Biochemist: This site on a gammaproteobacterial thioredoxin mixes greasy side chains with charged ones, so a binder must cover the former without stranding the latter away from water. Our starting point is a 92-residue minibinder.

Target: MTKAAELIFDVDLEQFEEKVLIASKDTPILVDLWAEWCSPCLVIAPILKQLIEEYNGELKLAKVEVDEDENMKLAGRYQVRGFPTVLLIINGEETARFSGAKSLSFLRDFVEEHSGTSA

Starting binder: PAWLRRKLGVPVRALVEAGGRIYRAAATLEDDENGELRVRVQSRPIAIGTRATLRVLPDKDDDPDEPPIIFEAIVRPAPGEPPGVHILELLN

Predicted starting complex, target first:
Amino acid sequence: MTKAAELIFDVDLEQFEEKVLIASKDTPILVDLWAEWCSPCLVIAPILKQLIEEYNGELKLAKVEVDEDENMKLAGRYQVRGFPTVLLIINGEETARFSGAKSLSFLRDFVEEHSGTSA
Amino acid sequence: PAWLRRKLGVPVRALVEAGGRIYRAAATLEDDENGELRVRVQSRPIAIGTRATLRVLPDKDDDPDEPPIIFEAIVRPAPGEPPGVHILELLN
Repeated sequence: MTKAAELIFDVDLEQFEEKVLIASKDTPILVDLWAEWCSPCLVIAPILKQLIEEYNGELKLAKVEVDEDENMKLAGRYQVRGFPTVLLIINGEETARFSGAKSLSFLRDFVEEHSGTSA
Repeated sequence: PAWLRRKLGVPVRALVEAGGRIYRAAATLEDDENGELRVRVQSRPIAIGTRATLRVLPDKDDDPDEPPIIFEAIVRPAPGEPPGVHILELLN
């Protein structure tokens, strides 16, 4: 699934405005703030991937590894205190968030409720 | 002091040395309900009761001539939190 890589991408602090805030004007973007040492982050990652695949290009996932580069500053910018934290960005703005590992059914409901988009 | 208050609630990258191991972590300086300062850490699980050294990792904006921020602490559980979240009880 080579097209899934364009829908799911890594982003750092310098790229965040262009790849997330500006891009979210066209398509809702989930931002996954995560770390390798965070076990629940590793649990939700494949579930988020599955969610993106269900949306057929109408939902994107930006992955922010907070323990790399200057990326912890993004967690600070959004007042994130624990991981994983997933932000829903629409038209350049955070519209909703959740923290902790969640089920696929939770994720479907979350996106539908806060974006109005169904898989 | 004022520097400490500006960092309250803002996560930073840190290293925790405990029990002969080094853990990469996110660390947040917090007030408890009594106004006492503590450090909340999320990392791979660290043995409770272990003496630890927390070192805050610098970022690009830090003055390279400023001394490193280092705390000595005891690893305590964080009630109601997953195993990877700990409270570091600071030592003198």

Structural biologist: All the structures and binding effects here are computed predictions, not measurements. Initially, the binder's strands lie against the target's Trp37, Met72 and Phe83, while a binder loop meets its Glu70 and Lys73. Each design is compared with the template, the best binder so far.

Biochemist: Do the binder swaps Pro11His/Arg44Asn leave affinity intact?

Structural biologist: No, predicted affinity drops sharply. In the template's loops, Pro11 rests on target Met72, Ala75 and Gly76, and Arg44 on target Trp37. The polar replacements may cover these surfaces poorly, but the variant cannot be placed reliably.

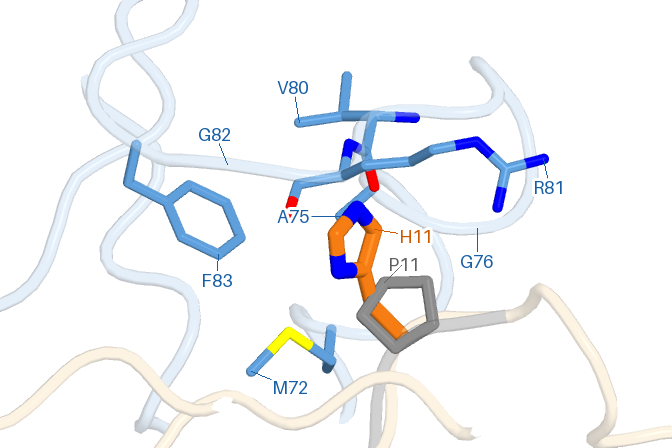
Pro11His overlaid on the template's pose near target Met72, Ala75 and Gly76, with the old side chain gray, the new orange and target residues blue. Throughout, dashed lines are the polar contacts of just the one model drawn; the text counts only contacts that most of the models share.

Biochemist: Is Ala25Phe/Asp59Tyr a help, a hindrance or neither?

Structural biologist: A major predicted hindrance. Ala25, on strand 2, grazes target Trp37, and loop residue Asp59 lies against target Lys73. Either new ring might be too bulky, though no dependable complex emerges to show it.

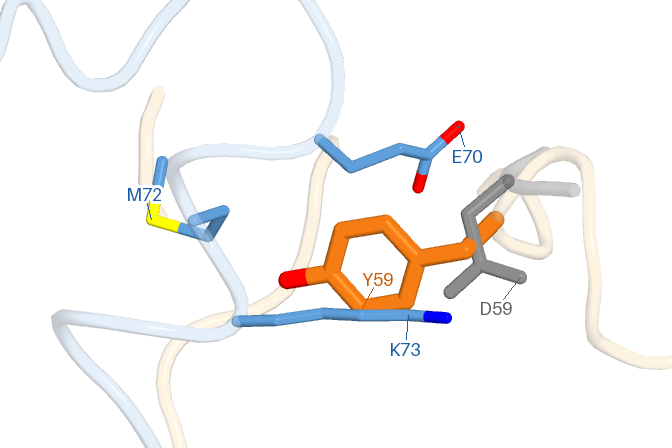
Asp59Tyr with target Glu70, Met72 and Lys73.

Biochemist: Which way does affinity move with Gly9Leu/Asp59Glu?

Structural biologist: It is predicted to stay about level, so the template stands. Loop position 9 makes no lasting contact either way, though neighboring Val10 gains one with target Gly76. Glu59 keeps the negative charge and only brushes target Glu70 and Lys73.

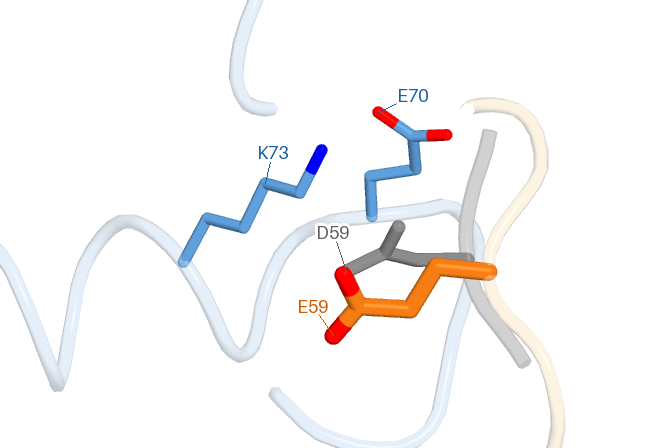
Asp59Glu with target Glu70 and Lys73.

Biochemist: Is Arg24Ile/Gln42Met a gain or a loss?

Structural biologist: A large predicted loss, with no clear docking. Both original strand residues lie on target Trp37; Arg24 also forms a salt bridge with target Asp67, and Gln42 a hydrogen bond with the backbone of target Phe83. Nonpolar side chains can supply neither bond.

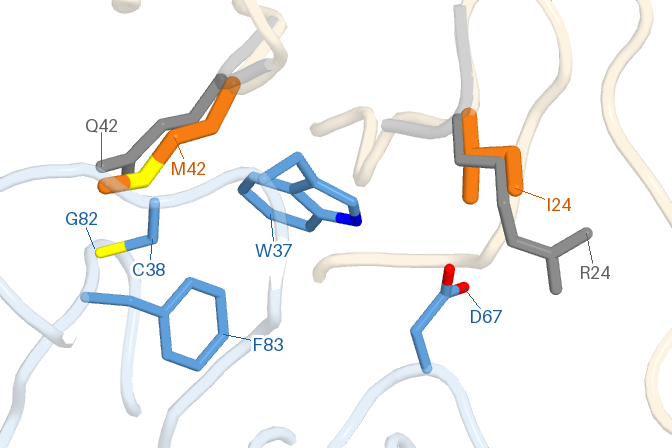
Arg24Ile/Gln42Met overlaid on the template's pose near target Trp37, Asp67 and Phe83.

Biochemist: Does Arg24His/Gln42Tyr preserve affinity?

Structural biologist: No, computed affinity falls steeply and placement is uncertain. Polar groups alone seem insufficient: histidine is shorter than arginine and mostly neutral, while tyrosine puts its hydrogen-bonding group farther out than glutamine does.

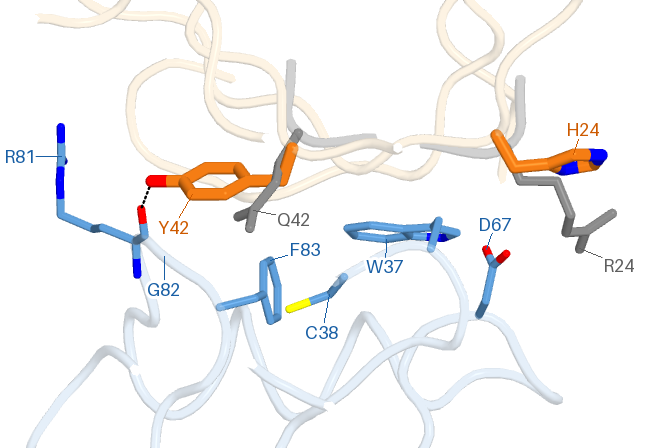
Arg24His/Gln42Tyr with target Trp37, Asp67 and Phe83.

Biochemist: Your verdict on Arg13Met/Asp61Gln?

Structural biologist: A severe hindrance in the model, leaving no settled complex. Arg13, on strand 1, hydrogen-bonds to the backbone of target Asp67, and loop residue Asp61 pairs with target Lys73. Losing either interaction could be responsible.

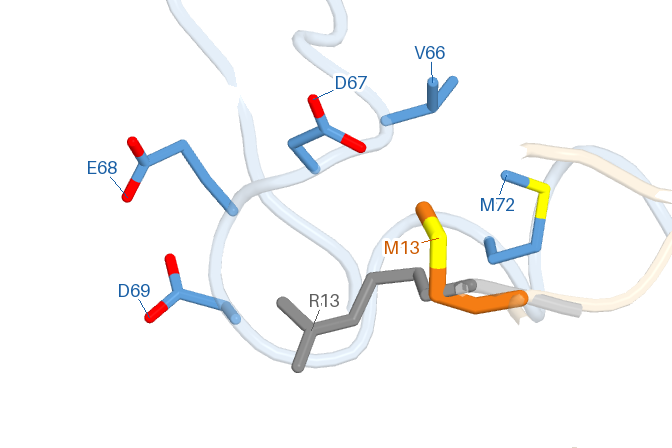
Arg13Met with target Asp67 and Met72.

Biochemist: Where does Ala26Glu/Lys60Tyr take affinity?

Structural biologist: Far downward, by prediction, with no trustworthy pose. Ala26, on strand 2, nestles against target Trp37, Met72 and Phe83, probably a poor home for a charge. Loop residue Lys60 touches target Glu70 and bonds to it through its own backbone, which tyrosine might shift.

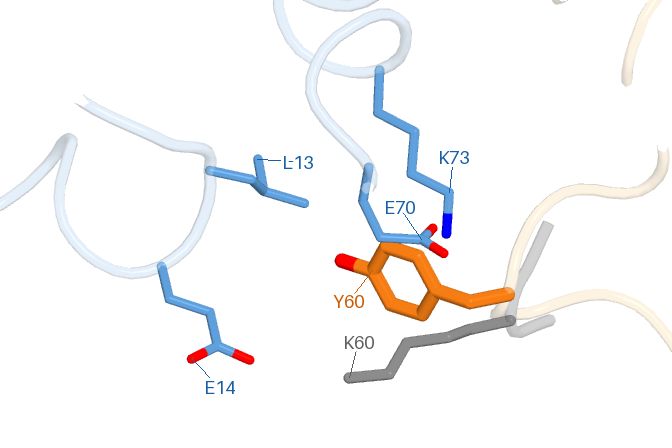
Lys60Tyr overlaid on the template's pose near target Glu70 and Lys73.

Biochemist: Gain or loss for Arg13Ile/Arg44Leu?

Structural biologist: A heavy predicted loss, with the binding geometry unresolved. Isoleucine, like methionine, cannot replace Arg13's hydrogen bond to target Asp67. Leucine may also suit target Trp37 less well than arginine, whose flat cation favors aromatic rings.

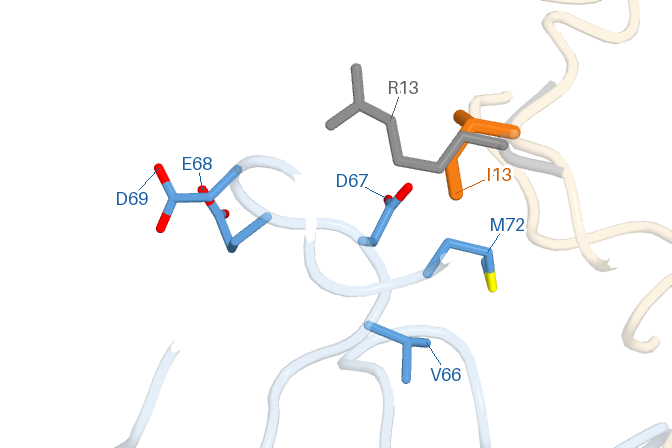
Arg13Ile overlaid on the template's pose near target Asp67 and Met72.

Biochemist: Does Pro11Phe/Asp61Trp leave affinity intact?

Structural biologist: Yes, predicted affinity is about the same, and neither swap is kept. Phe11 leaves target Gly76 but reaches Val80, Arg81 and Phe83. Trp61 leans on target Lys73 without the salt bridge, so a gain and a loss may cancel.

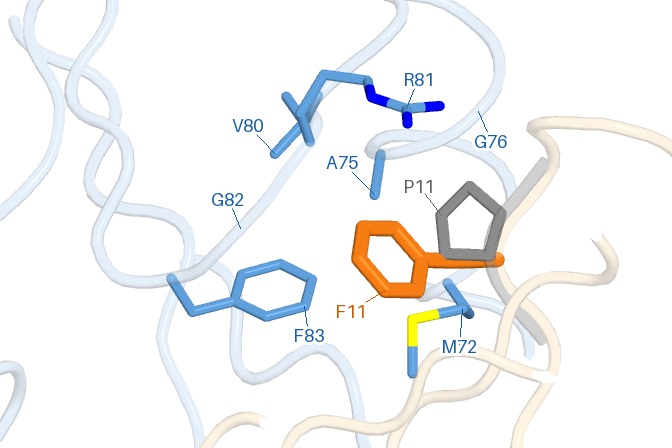
Pro11Phe with target Met72, Ala75, Val80, Arg81 and Phe83.

Biochemist: Does Ala25Glu/Arg44Ser help or hinder?

Structural biologist: It is predicted to hinder greatly, and the binder finds no definite position. Serine is probably too short to cover target Trp37 as Arg44 does, while Glu25 adds a charge where alanine skims that ring.

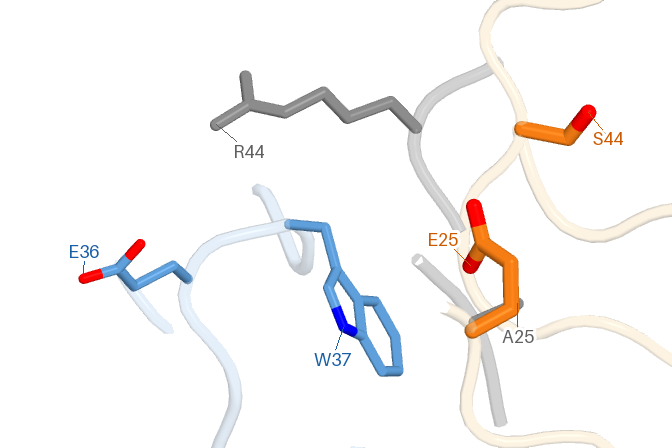
Ala25Glu/Arg44Ser overlaid on the template's pose near target Glu36 and Trp37.

Biochemist: Which direction with Arg6Ile/Thr28Leu?

Structural biologist: Strongly upward in predicted affinity, so this becomes the template. On strand 2, Thr28 has no stable partner, whereas Leu28 lies against target Arg81, plausibly along its hydrocarbon stem. Ala26 loses touch with target Met72, and Asp59 with target Lys73. Loop position 6 has no persistent contact before or after, but the swaps come together, so neither gets sole credit.

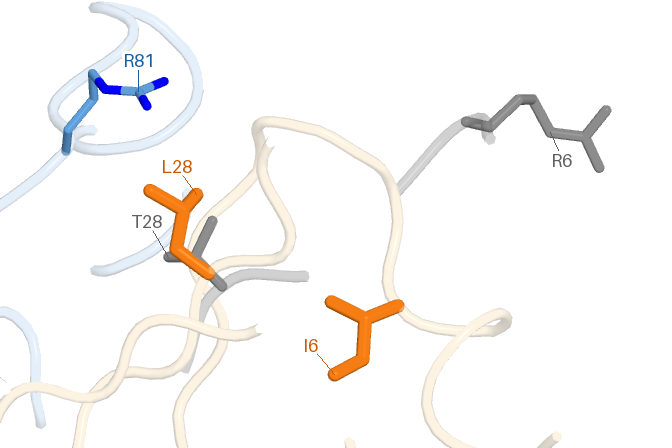
Arg6Ile/Thr28Leu with target Arg81.

Biochemist: Is Val12Glu/Glu30Arg a gain or a loss?

Structural biologist: A large computed loss, without a credible pose. In this template, Glu30 on strand 2 forms a salt bridge with target Arg81, so reversing its charge probably brings repulsion. Glu12 also puts an acid on strand 1, where valine grazes target Met72.

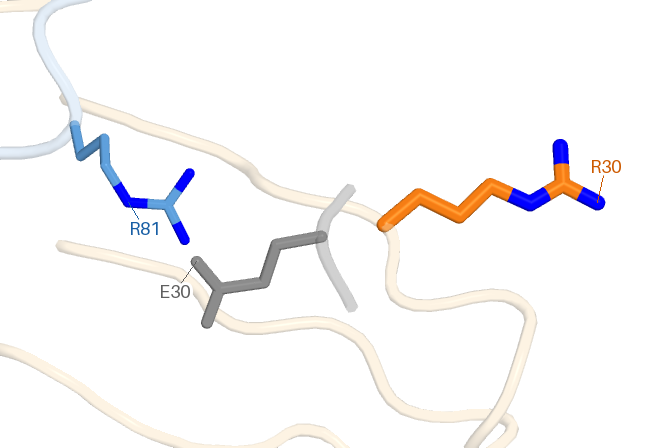
Glu30Arg overlaid on the template's pose near target Arg81.

Biochemist: Does affinity hold with Ser43Val/Asp61Trp?

Structural biologist: No, predicted affinity drops sharply. Loop position 43 still only skims target Trp37, but Arg44 loses its contact there, and binder Arg38 and Arg40 now sit near the like-charged target Arg81. Trp61 again gives up the salt bridge to target Lys73, this time without Phe11's possible compensation.

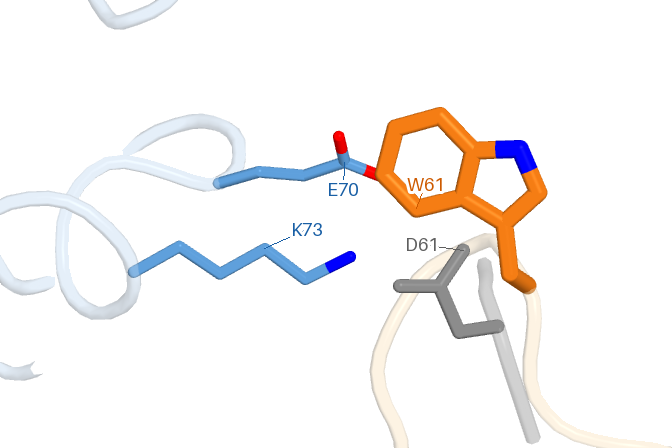
Asp61Trp with target Glu70 and Lys73.

Biochemist: How do you judge Arg44Asp/Asp61Tyr?

Structural biologist: A major predicted hindrance, with no reliable arrangement. Aspartate seems a poor substitute for arginine against target Trp37, and tyrosine has no charge to offer target Lys73.

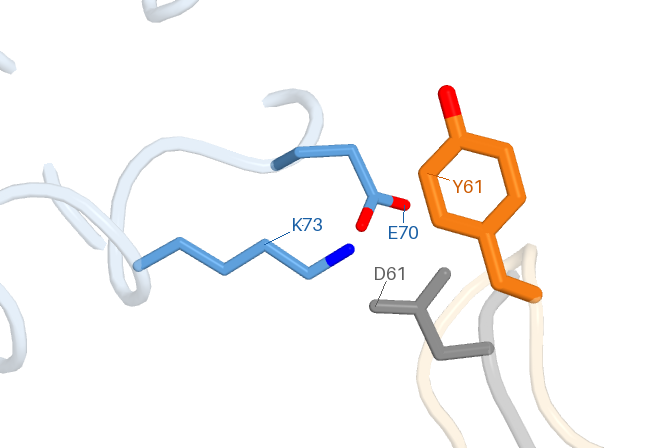
Asp61Tyr overlaid on the template's pose near target Glu70 and Lys73.

Biochemist: Which way does Arg24Trp/Glu30Thr move affinity?

Structural biologist: Far downward in the prediction, and the docking is unclear. The likely cost is the removal of salt bridges, from Arg24 to target Asp67 and from Glu30 to target Arg81.

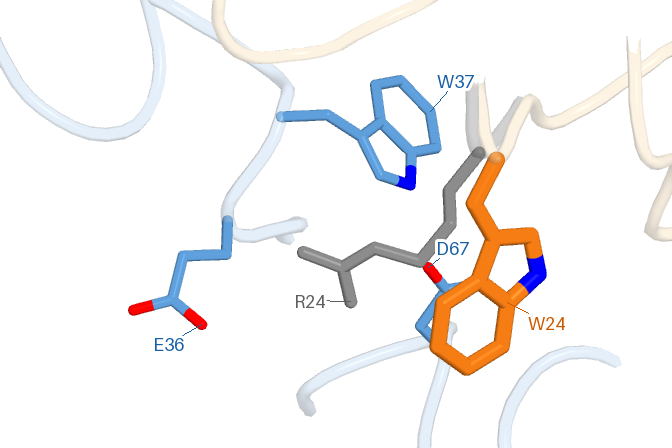
Arg24Trp overlaid on the template's pose near target Glu36, Trp37 and Asp67.

Biochemist: Would you call Gln42Lys/Arg44Lys a gain or a loss?

Structural biologist: A large predicted loss, with no convincing complex. Lysine keeps the charge at 44 but lacks the flat end groups of arginine and glutamine, which may be what suit target Trp37 and Phe83.

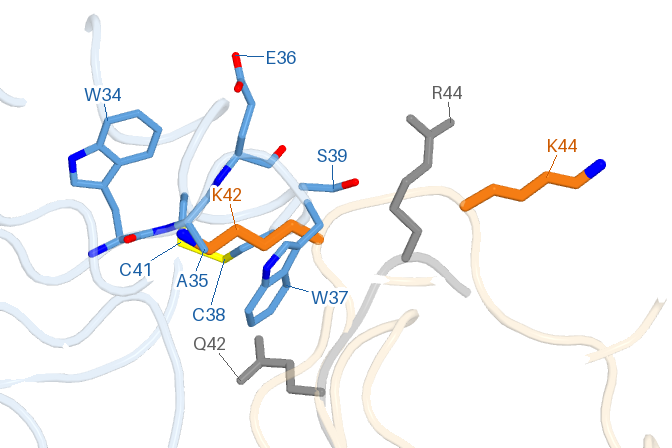
Gln42Lys/Arg44Lys overlaid on the template's pose near target Glu36, Trp37 and Cys38.

Biochemist: Does Asp59Thr/Val75Ile leave affinity intact?

Structural biologist: Predicted affinity actually increases, and both swaps join the template. Thr59 removes a negative charge beside target Glu70 and restores contact with target Lys73. Eased repulsion may help, though tyrosine is neutral too, so small size could also matter. Binder position 75, on strand 5, has no steady target contact either way but might contribute through the fold.

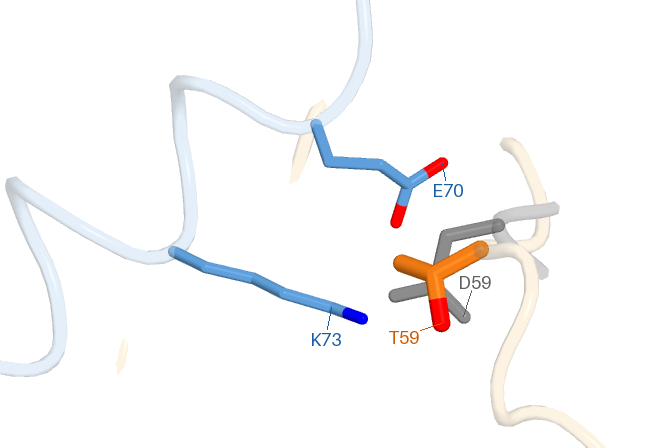
Asp59Thr with target Glu70 and Lys73.

Biochemist: Which design is best overall?

Structural biologist: The one carrying Arg6Ile/Thr28Leu/Asp59Thr/Val75Ile. It is predicted to bind far better than the start, with a confidently modelled interface.

Its sequence: PAWLRIKLGVPVRALVEAGGRIYRAAALLEDDENGELRVRVQSRPIAIGTRATLRVLPTKDDDPDEPPIIFEAIIRPAPGEPPGVHILELLN

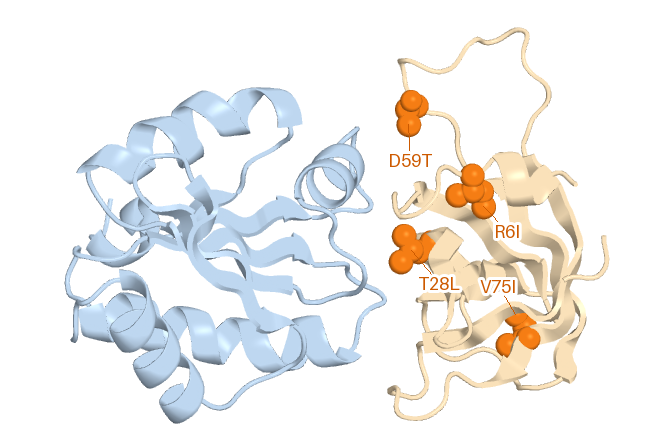
The final complex, with the target pale blue, the binder pale orange and side chains that differ from the start as orange spheres.

Biochemist: So what does this target want from a binder?

Structural biologist: The predictions favor a small Ala26 and the amide of Gln42 against target Trp37 and Phe83, with Arg24 and Arg44 also on Trp37. They favor matched charges: Arg13 and Arg24 for target Asp67, Glu30 for target Arg81, and Asp61 for target Lys73. The best design adds leucine at 28 against target Arg81 and a small neutral residue at 59 near target Glu70. Position 11 appears to accept proline or phenylalanine over target Met72.

They disfavor replacing those arginines, breaking the salt bridges, or putting acids against the greasy patch. Since every design changes two residues, each single-position preference remains an inference.